# Substitutions in a minibinder against a FAT domain-containing protein

The target is a PIK-related kinase FAT domain-containing protein from Dothideomycetes.

Target sequence: MDEDAVSILMSTVEHIAESLDTAHDSWRDHLQSIRNITAVLEFSDTHPDESRRQWQLPLIGVFQRVAYADADSGGVSDIANWCLKQAVTLLQVYPDDVELLTLIGRNWLFRAQRSLAKIHLSEQSSNSSGGSQFVSLSASEEDRQARRNNAEAESRLHMSDYVEARGILLPAVEYLRRATDAARAQDRITGDLLSTEQAAEAFMSLGNVSSPRMNGQYFQQALGYLRTANQLPGYILPLHLQK

Starting minibinder sequence: EVEEAIDEFEYYLENGDYRRARRLAYRLYEAFREAAERSSEDAREARRFRRFARWFRSVYNLLDNLSSSGSEGEDSASWGAILEVLVERFRRLR

Predicted starting complex, target first:
């Protein structure tokens, strides 16, 4: 792709990013423009190189933000799948790229959000029987309640939303683990913090939908990532997360 | 309200009262889950509340695993410190 075409793409990507930063609900307004761009780029099929990585990384990031602006409803699947395919294609040439690993891991984590939302609604219905009694519980009574909660969680593990969530979260945790390992090996402070926080979220989510007999390992991983993130210097949340 | 509950949660963690912290984490999970339902017309806000609900459900599960493992002595002190870090990060997001 020539330099003028890349400049126009980057100008468009910057416009979309600024629009999302100032008016989050504007994401729908950009769908047709993004689809036009993805269609053009599919016909331009170029071999992945450093030039393509440099301009395509920020483009994928912004398109993914739009695709998953409403992740709990499943997102915009054609754009999300395009972003994943492009990032994976680049990763084949740059297997330790922290930004690519993080983009891919986050794509999977966003993809899980619909199943996780359904599970939370389903658990709300079941857990109403364990509702807050005003009675102060003894230690043994609290232990019995926790055992009942675990038995309930175990009984739900075969439900399709739980199976789906685990299947989606497994690649999410693996790519984000790879991202944090690569960031640490490369002494990348900013990339390390983002990937570490996302890895923690992914492992916590995986723990929430896994067997209580096994999910302790996922929660232990999540806590390790949270401790690491808290020890990293100077982190300030991206502005859109602060709102 | 929620800020007061987070202060109370931090107090229990600092004092090693993991049973009360676990119970409060579940109540916070319920509160954010209900807030997400009331925000159904604002998808961004509902998603934020569901994220917070997942956080506190995970904290509940962590404290439950700590309690059921039976080997919580040395590890529970470490887990308590990590959970305090978690609460502090949520305070920064307010």
């Amino acid at each position: 792709m020539d330099e003028d075409a890349v400049s126009i793409l980057m100008s468009t990507v910057e416009h979309i990013a600024e629009s999302l930063d100032t008016a989050h609900d504007s994401w729908r307004d950009h769908l047709q423009s993004i689809r036009n761009i993805t269609a053009v780029l599919e016909f331009s099929d170029t071999h992945p190189d450093e030039s393509r990585r440099q301009w395509q990384l920020p483009l994928i990031g912004v398109f993914q933000r739009v695709a998953y602006a409403d992740a709990d409803s499943g997102g915009v699947s054609d754009i999300a799948n395009w972003c994943l395919k492009q990032a994976v294609t680049l990763l084949q040439v740059y297997p330790d790229d922290v930004e690519l690993l993080t983009l891919i891991g986050r794509n999977w984590l966003f993809r899980a959000q619909r199943s996780l939302a359904k599970i939370h609604l389903s658990e709300q219905s079941s857990n109403s029987s364990g509702g807050s009694q005003f009675v102060s519980l003894s230690a043994s009574e609290e232990d019995r309640q926790a055992r009942r909660n675990n038995a309930e969680a175990e009984s739900r593990l075969h439900m399709s939303d739980y199976v789906e969530a685990r299947g989606i979260l497994l690649p999410a945790v693996e790519y984000l683990r790879r991202a944090t390992d690569a960031a640490r090996a490369q002494d990348r402070i900013t990339g390390d913090l983002l990937s570490t926080e996302q890895a923690a979220e992914a492992f916590m989510s995986l723990g929430n939908v896994s067997s209580p007999r096994m999910n302790g390992q996922y929660f232990q991983q999540a806590l390790g990532y949270l401790r690491t993130a808290n020890q990293l210097p100077g982190y300030i949340l991206p502005l859109h997360l602060q709102k | 309200e929620v800020e007061e509950a987070i202060d109370e949660f931090e107090y229990y963690l600092e004092n090693g009262d993991y049973r009360r912290a676990r119970r409060l984490a579940y109540r916070l999970y319920e509160a954010f889950r209900e807030a997400a339902e009331r925000s159904s017309e604002d998808a961004r806000e509902a998603r934020r509340f569901r994220r917070f609900a997942r956080w506190f459900r995970s904290v509940y599960n962590l404290l439950d695993n700590l309690s059921s493992s039976g080997s919580e002595g040395e590890d529970s002190a470490s887990w308590g410190a990590i959970l305090e870090v978690l609460v502090e990060r949520f305070r920064r997001l307010r």

All structures and outcomes here are computed predictions, and none has been checked by experiment.

## R92I

Each variant is compared with the reference, the best design so far. Initially that is the starting binder, whose placement is too uncertain to assign contacts to its Arg92, in helix 4. Might R92I be expected to bind more poorly?

No; binding should be similar, and the reference stays. With isoleucine the placement remains uncertain.

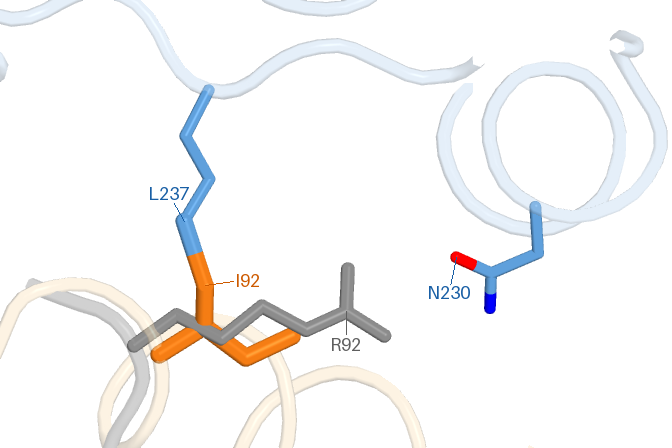
R92I near target Asn230 and Leu237, with the old side chain gray, the new one orange and target residues blue. In every panel, a dashed line is a polar contact in that particular model; the discussion ignores those that don't recur across predictions.

## S58A

Binder Ser58, in helix 3, likewise has no reliable contacts. Would S58A hurt the predicted grip?

No, it should hold steady. Alanine rests against target Met204, but this small nonpolar contact apparently adds little, and serine stays.

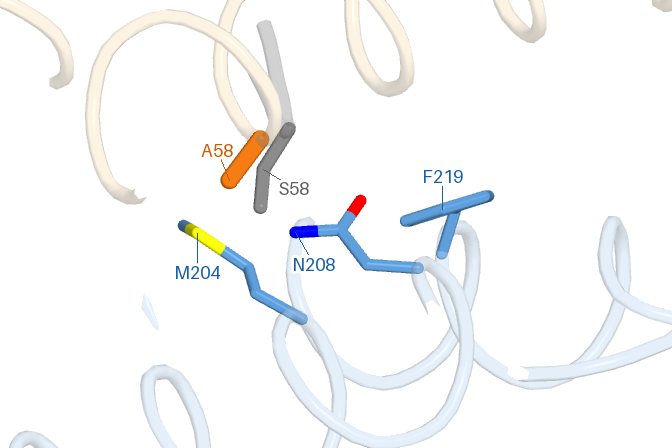
S58A with target Met204, Asn208 and Phe219.

## R47M

Binder Arg47, also in helix 3, has no established partner. Is R47M likely to gain or lose affinity?

Probably neither. The uncharged methionine only grazes target His24 and Ala69, and is not kept.

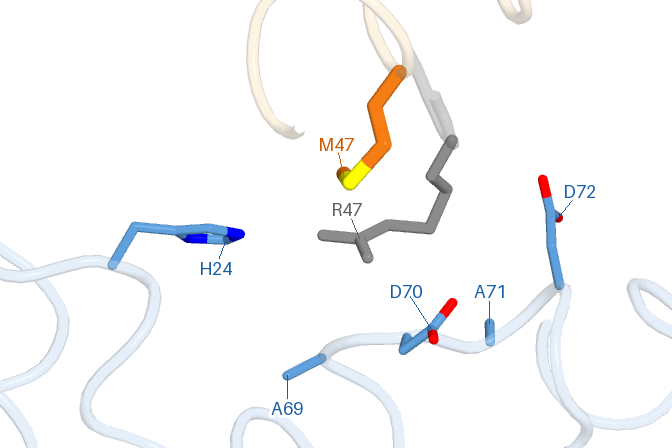
R47M with target His24, Ala69 and Asp72.

## Y26E/L62A

Binder Tyr26 in helix 2 and Leu62 in helix 3 have no dependable contacts yet. Is Y26E/L62A bad news for predicted binding?

Yes, and both are discarded. The placement stays uncertain. Losing two large hydrophobic side chains may remove useful packing surface, but their effects cannot be separated.

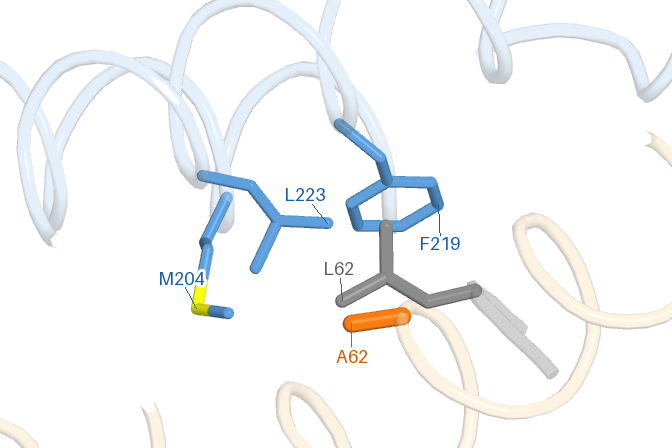
L62A with target Met204, Phe219 and Leu223.

## R44N

The partners of binder Arg44, in helix 3, are also unclear. Is a colleague right to expect poorer binding from R44N?

No, predicted binding is comparable. Asparagine hydrogen-bonds to target Asp25 without a clear benefit, so the reference stands.

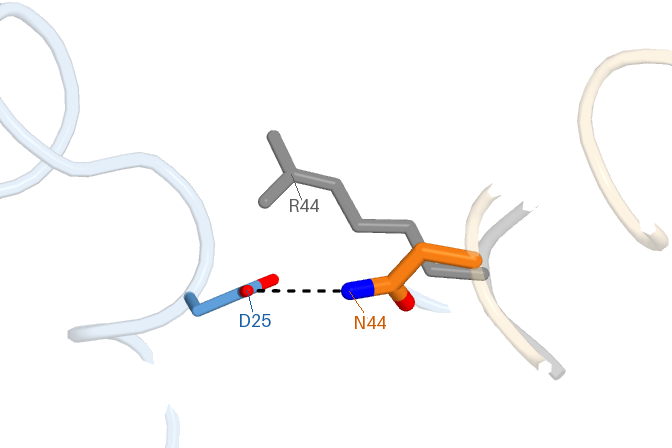
R44N near target Asp25, with the old binder overlaid on the new pose.

## A53M

Binder Ala53, midway along helix 3, has no trustworthy contacts. Tighter or looser predicted binding after A53M?

Tighter. Methionine lies against target His120, probably because its long, flexible side chain reaches a ring that alanine cannot. This variant becomes the reference.

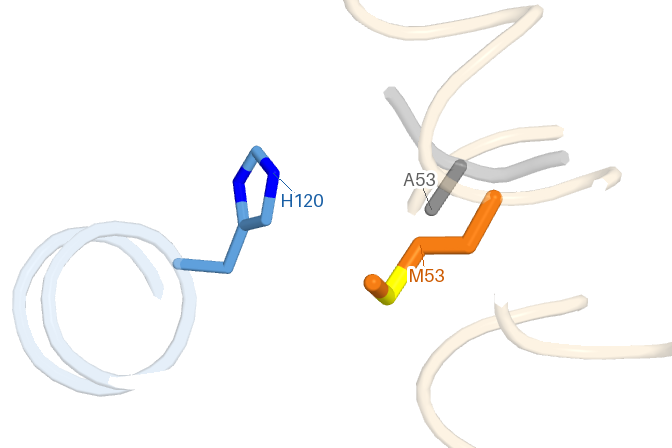
A53M with target His120.

## Y60M

Binder Tyr60, in helix 3, brushes target Asn149. Might Y60M be expected to bind more poorly?

Yes, poorer binding is expected, and the placement becomes uncertain again. Tyrosine stays. Its ring or hydroxyl may help seat the helix, though so light a contact hardly explains the loss.

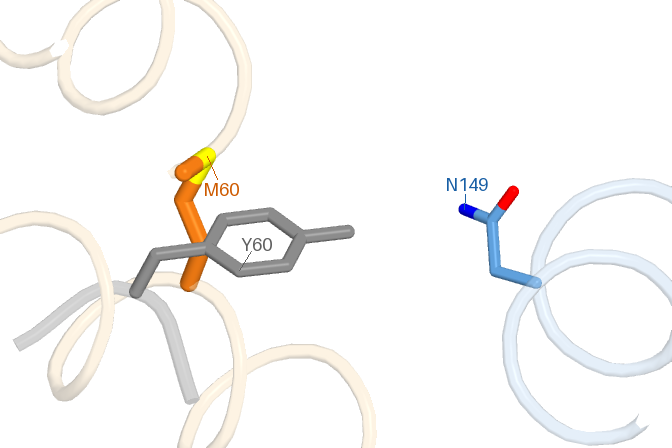
Y60M with target Asn149.

## I82S

Binder Ile82, in helix 4, sits against target Leu223. Would I82S hurt the modelled grip?

No, binding should hold steady. Serine only skims Leu223 and Arg227. Elsewhere, binder Tyr26, Tyr29 and Arg50 lose contacts, while Trp55 meets target Leu226 and binder Asn65 bonds to the backbone of target Pro212. These changes may offset each other. Isoleucine is retained.

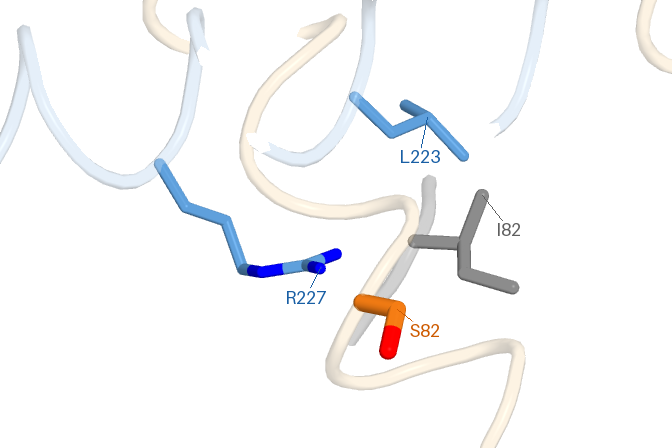
I82S with target Leu223 and Arg227.

## R44V

Binder Arg44 now lightly touches target Leu20, Asp21 and His24. Is R44V likely to gain or lose affinity?

Predicted affinity holds, and the reference is unchanged. Valine nestles against His24. Since both polar and nonpolar replacements make little difference, this position seems peripheral.

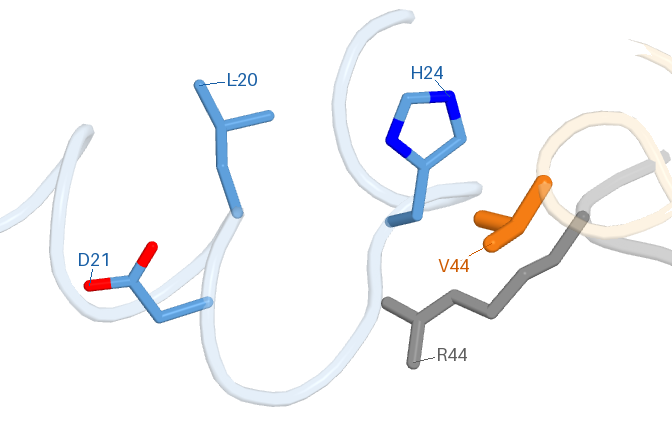
R44V with target Leu20, Asp21 and His24.

## M53I

Binder Met53 leans on target His120. Is M53I bad news for predicted binding?

Yes, it is, and the binder no longer has a reliable placement. Isoleucine is hydrophobic too, but shorter and branched near the backbone. Together with the alanine result, this suggests that reach and shape matter here. Methionine stays.

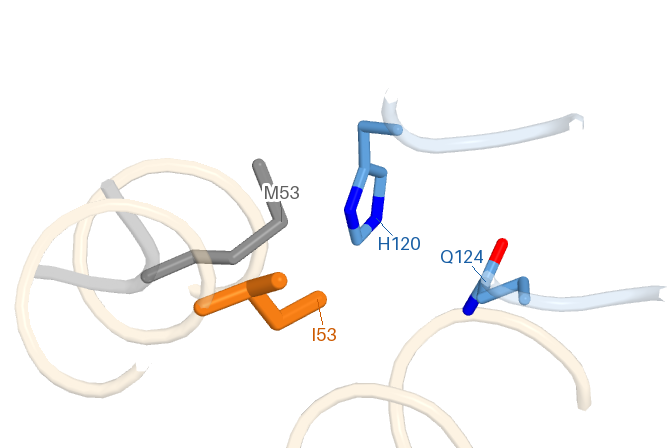
M53I with target His120 and Gln124.

## R33Y

Binder Arg33, in helix 2, lies against target Gln124. Is a colleague right to expect poorer binding from R33Y?

No, it should bind more strongly, and it becomes the reference. Tyrosine covers Leu121 as well as Gln124, and neighboring binder Tyr29 gains packing and a hydrogen bond with Gln124. A flat ring probably suits this partly nonpolar surface better than a flexible, charged chain.

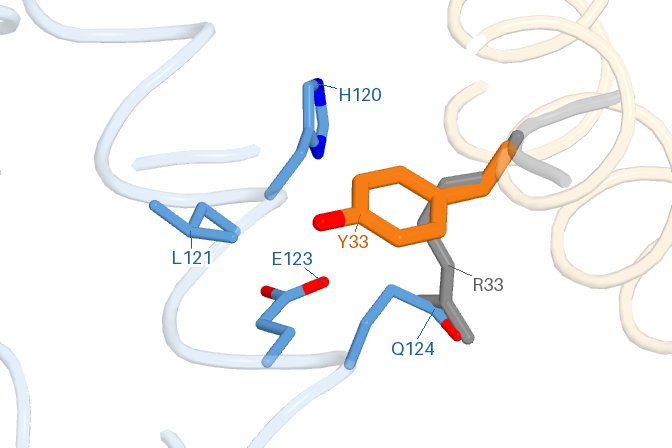
R33Y with target His120, Leu121, Glu123 and Gln124.

## A46Y

Binder Ala46, in helix 3, makes no lasting contact with the target. Tighter or looser predicted binding after A46Y?

Looser, so alanine stays. Tyrosine finds no steady partner either. Farther away, binder Arg89 gains target Ala229 and binder Arg92 loses target Tyr235, but neither change clearly explains the result.

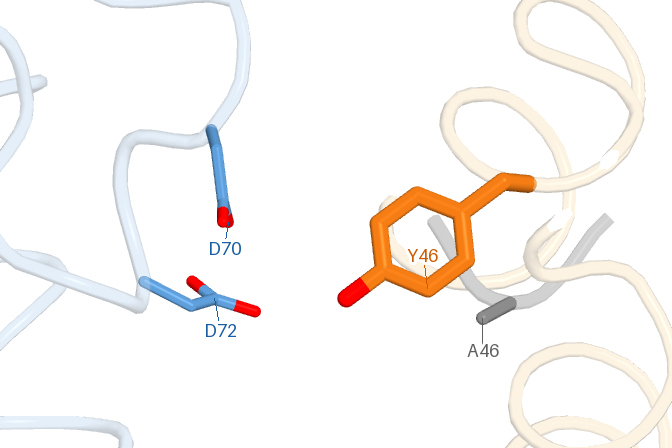
A46Y near target Asp70 and Asp72.

## D64E

Binder Asp64, in helix 3, hydrogen-bonds to target Asn150. Might D64E be expected to bind more poorly?

Yes, poorer binding is expected, and aspartate is kept. Glutamate merely grazes Ala146 and Asn150; its extra carbon probably spoils the bond's geometry. Binder Arg57 also ends up near the like-charged target Arg156.

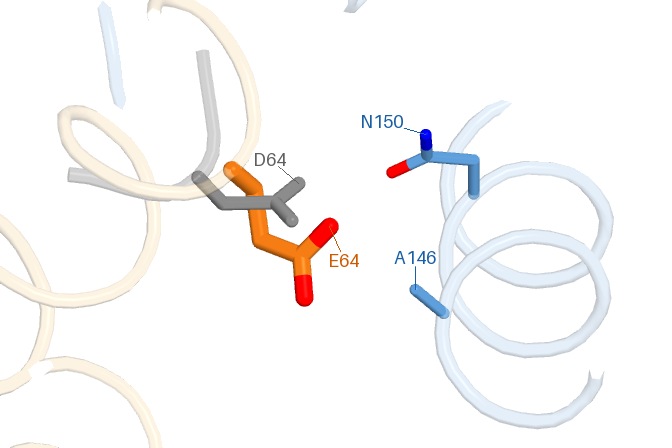
D64E with target Ala146 and Asn150.

## E30K

Binder Glu30, in helix 2, brushes target Gln124, Asn127 and Gly131. Would E30K hurt the predicted grip?

No, it should improve it, and Lys30 is carried forward. Lysine itself only skims Gln124 and Asn127, while binder Tyr33 gains packing against target His120. Reversing the charge may relieve repulsion from nearby target Glu123, although no salt bridge forms.

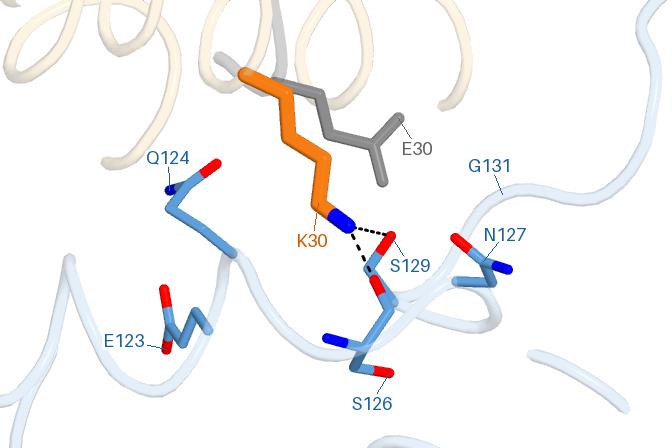
E30K with target Glu123, Gln124, Asn127 and Gly131.

## A46Y with Lys30 present

Binder Ala46 still has no steady partner. Is A46Y now likely to gain or lose affinity?

It is likely to gain, and it joins the reference. Tyrosine lightly touches target Asp72, and binder Lys30 hydrogen-bonds to the backbone of target Glu123. Since the same substitution fared worse alongside Glu30, its benefit seems to depend on context more than on its own faint contact.

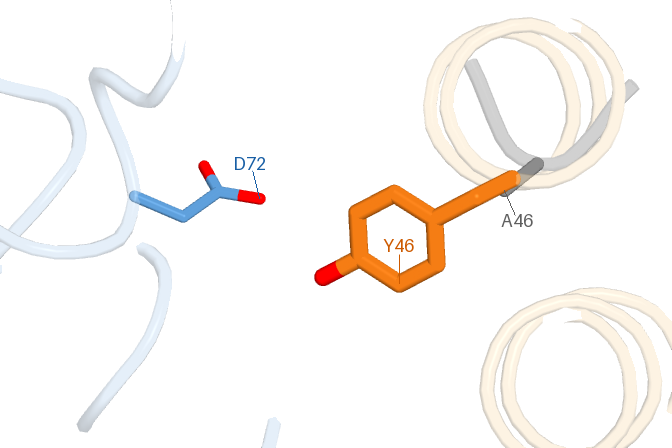
A46Y with target Asp72.

## D64E with Lys30 and Tyr46 present

Binder Asp64 now only grazes target Ala146 and Asn150. Is D64E bad news for predicted binding here?

No, it is neither good nor bad, and aspartate stays. Glutamate just brushes Asn150. With no hydrogen bond left to lose, the extra length presumably costs little.

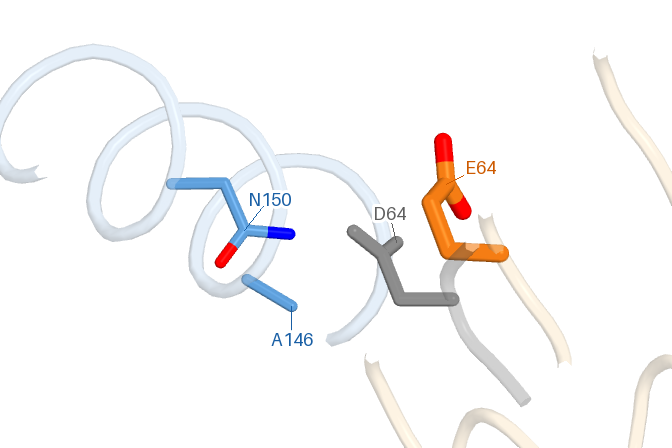
D64E with target Ala146 and Asn150.

## V87D

Binder Val87, in helix 4, has no persistent target contact. Is a colleague right to expect poorer binding from V87D?

Yes, predicted binding is far worse, and valine stays. Aspartate finds no partner, yet the pose shifts: binder Tyr29 and Lys30 lose their bonds to target Glu123, and binder Tyr33 leaves target Leu121. New contacts, including a salt bridge from binder Arg27 to target Glu142, do not compensate. Valine may support the binder's own helix packing, which a charge would disturb.

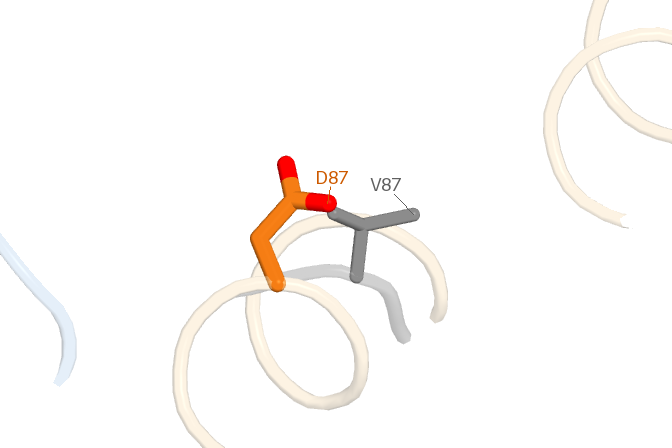
V87D, with the old binder overlaid on the new pose and no target residue close enough to draw.

## Y26W/R57Y

Binder Tyr26 rests on target Gly131. Binder Arg57, in helix 3, forms a salt bridge with target Glu123 but sits near positive target Arg156. Tighter or looser predicted binding after Y26W/R57Y?

Tighter, and both are kept. Trp26 spreads over target Glu123, Ser129 and Gly131. Tyr57 packs against His120, Glu123 and Asn208 and hydrogen-bonds to Glu123. Broader packing and less repulsion plausibly outweigh the lost polar contacts, which include binder Arg54's salt bridge to target Glu201. Neither substitution can be credited alone.

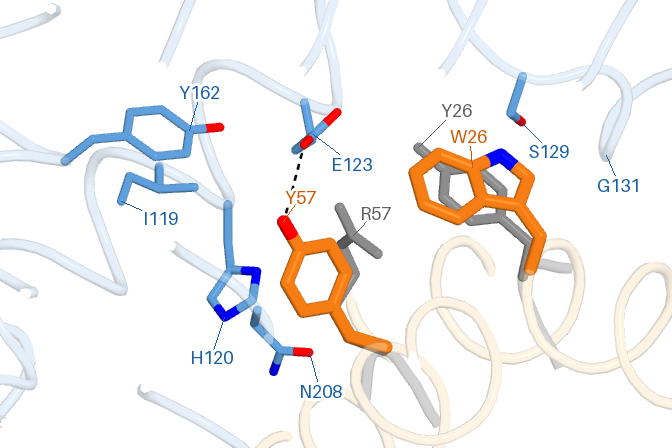
Y26W/R57Y with target His120, Glu123, Ser129, Gly131 and Asn208.

## The resulting design

The best design combines Y26W, E30K, R33Y, A46Y, A53M and R57Y. It is predicted to bind far better than the start, with a confidently modelled interface.

Final sequence: EVEEAIDEFEYYLENGDYRRARRLAWRLYKAFYEAAERSSEDAREYRRFRRFMRWFYSVYNLLDNLSSSGSEGEDSASWGAILEVLVERFRRLR

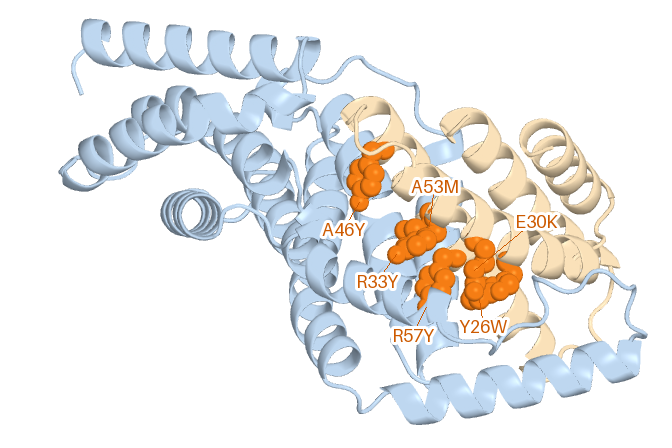
The final complex, with the target pale blue, the binder pale orange and the changed side chains as orange spheres.

## What this target wants from a binder

The predictions favor large side chains around target His120, Leu121, Glu123 and Gln124: tyrosines at binder positions 29 and 33, a long, unbranched methionine at 53 and, as a pair, Trp26 and Tyr57. Lysine is preferred to glutamate at 30.

A second, hydrophobic patch comprises target Met204, Phe219, Leu223 and Leu226. In the model, binder Leu62, Ile82 and Val85 cover it, although 82 tolerates serine. Nearby, binder Ser58 and Asn61 hydrogen-bond to target Asn208, and binder Asn65 to target Asn215. Binder arginines meet the surrounding acids: Arg19 and Arg23 pair with Glu142, Arg50 with Asp72, and Arg89 with Glu197. Most of these contacts are not probed individually.

Above all, the predictions argue against aspartate at binder position 87. They also disfavor isoleucine at 53, methionine at 60, the Y26E/L62A pair, and lengthening Asp64 where it holds a hydrogen bond. The substitutions tried at 44, 47, 58 and 92 change little, while tyrosine at 46 is favored only once Lys30 is in place.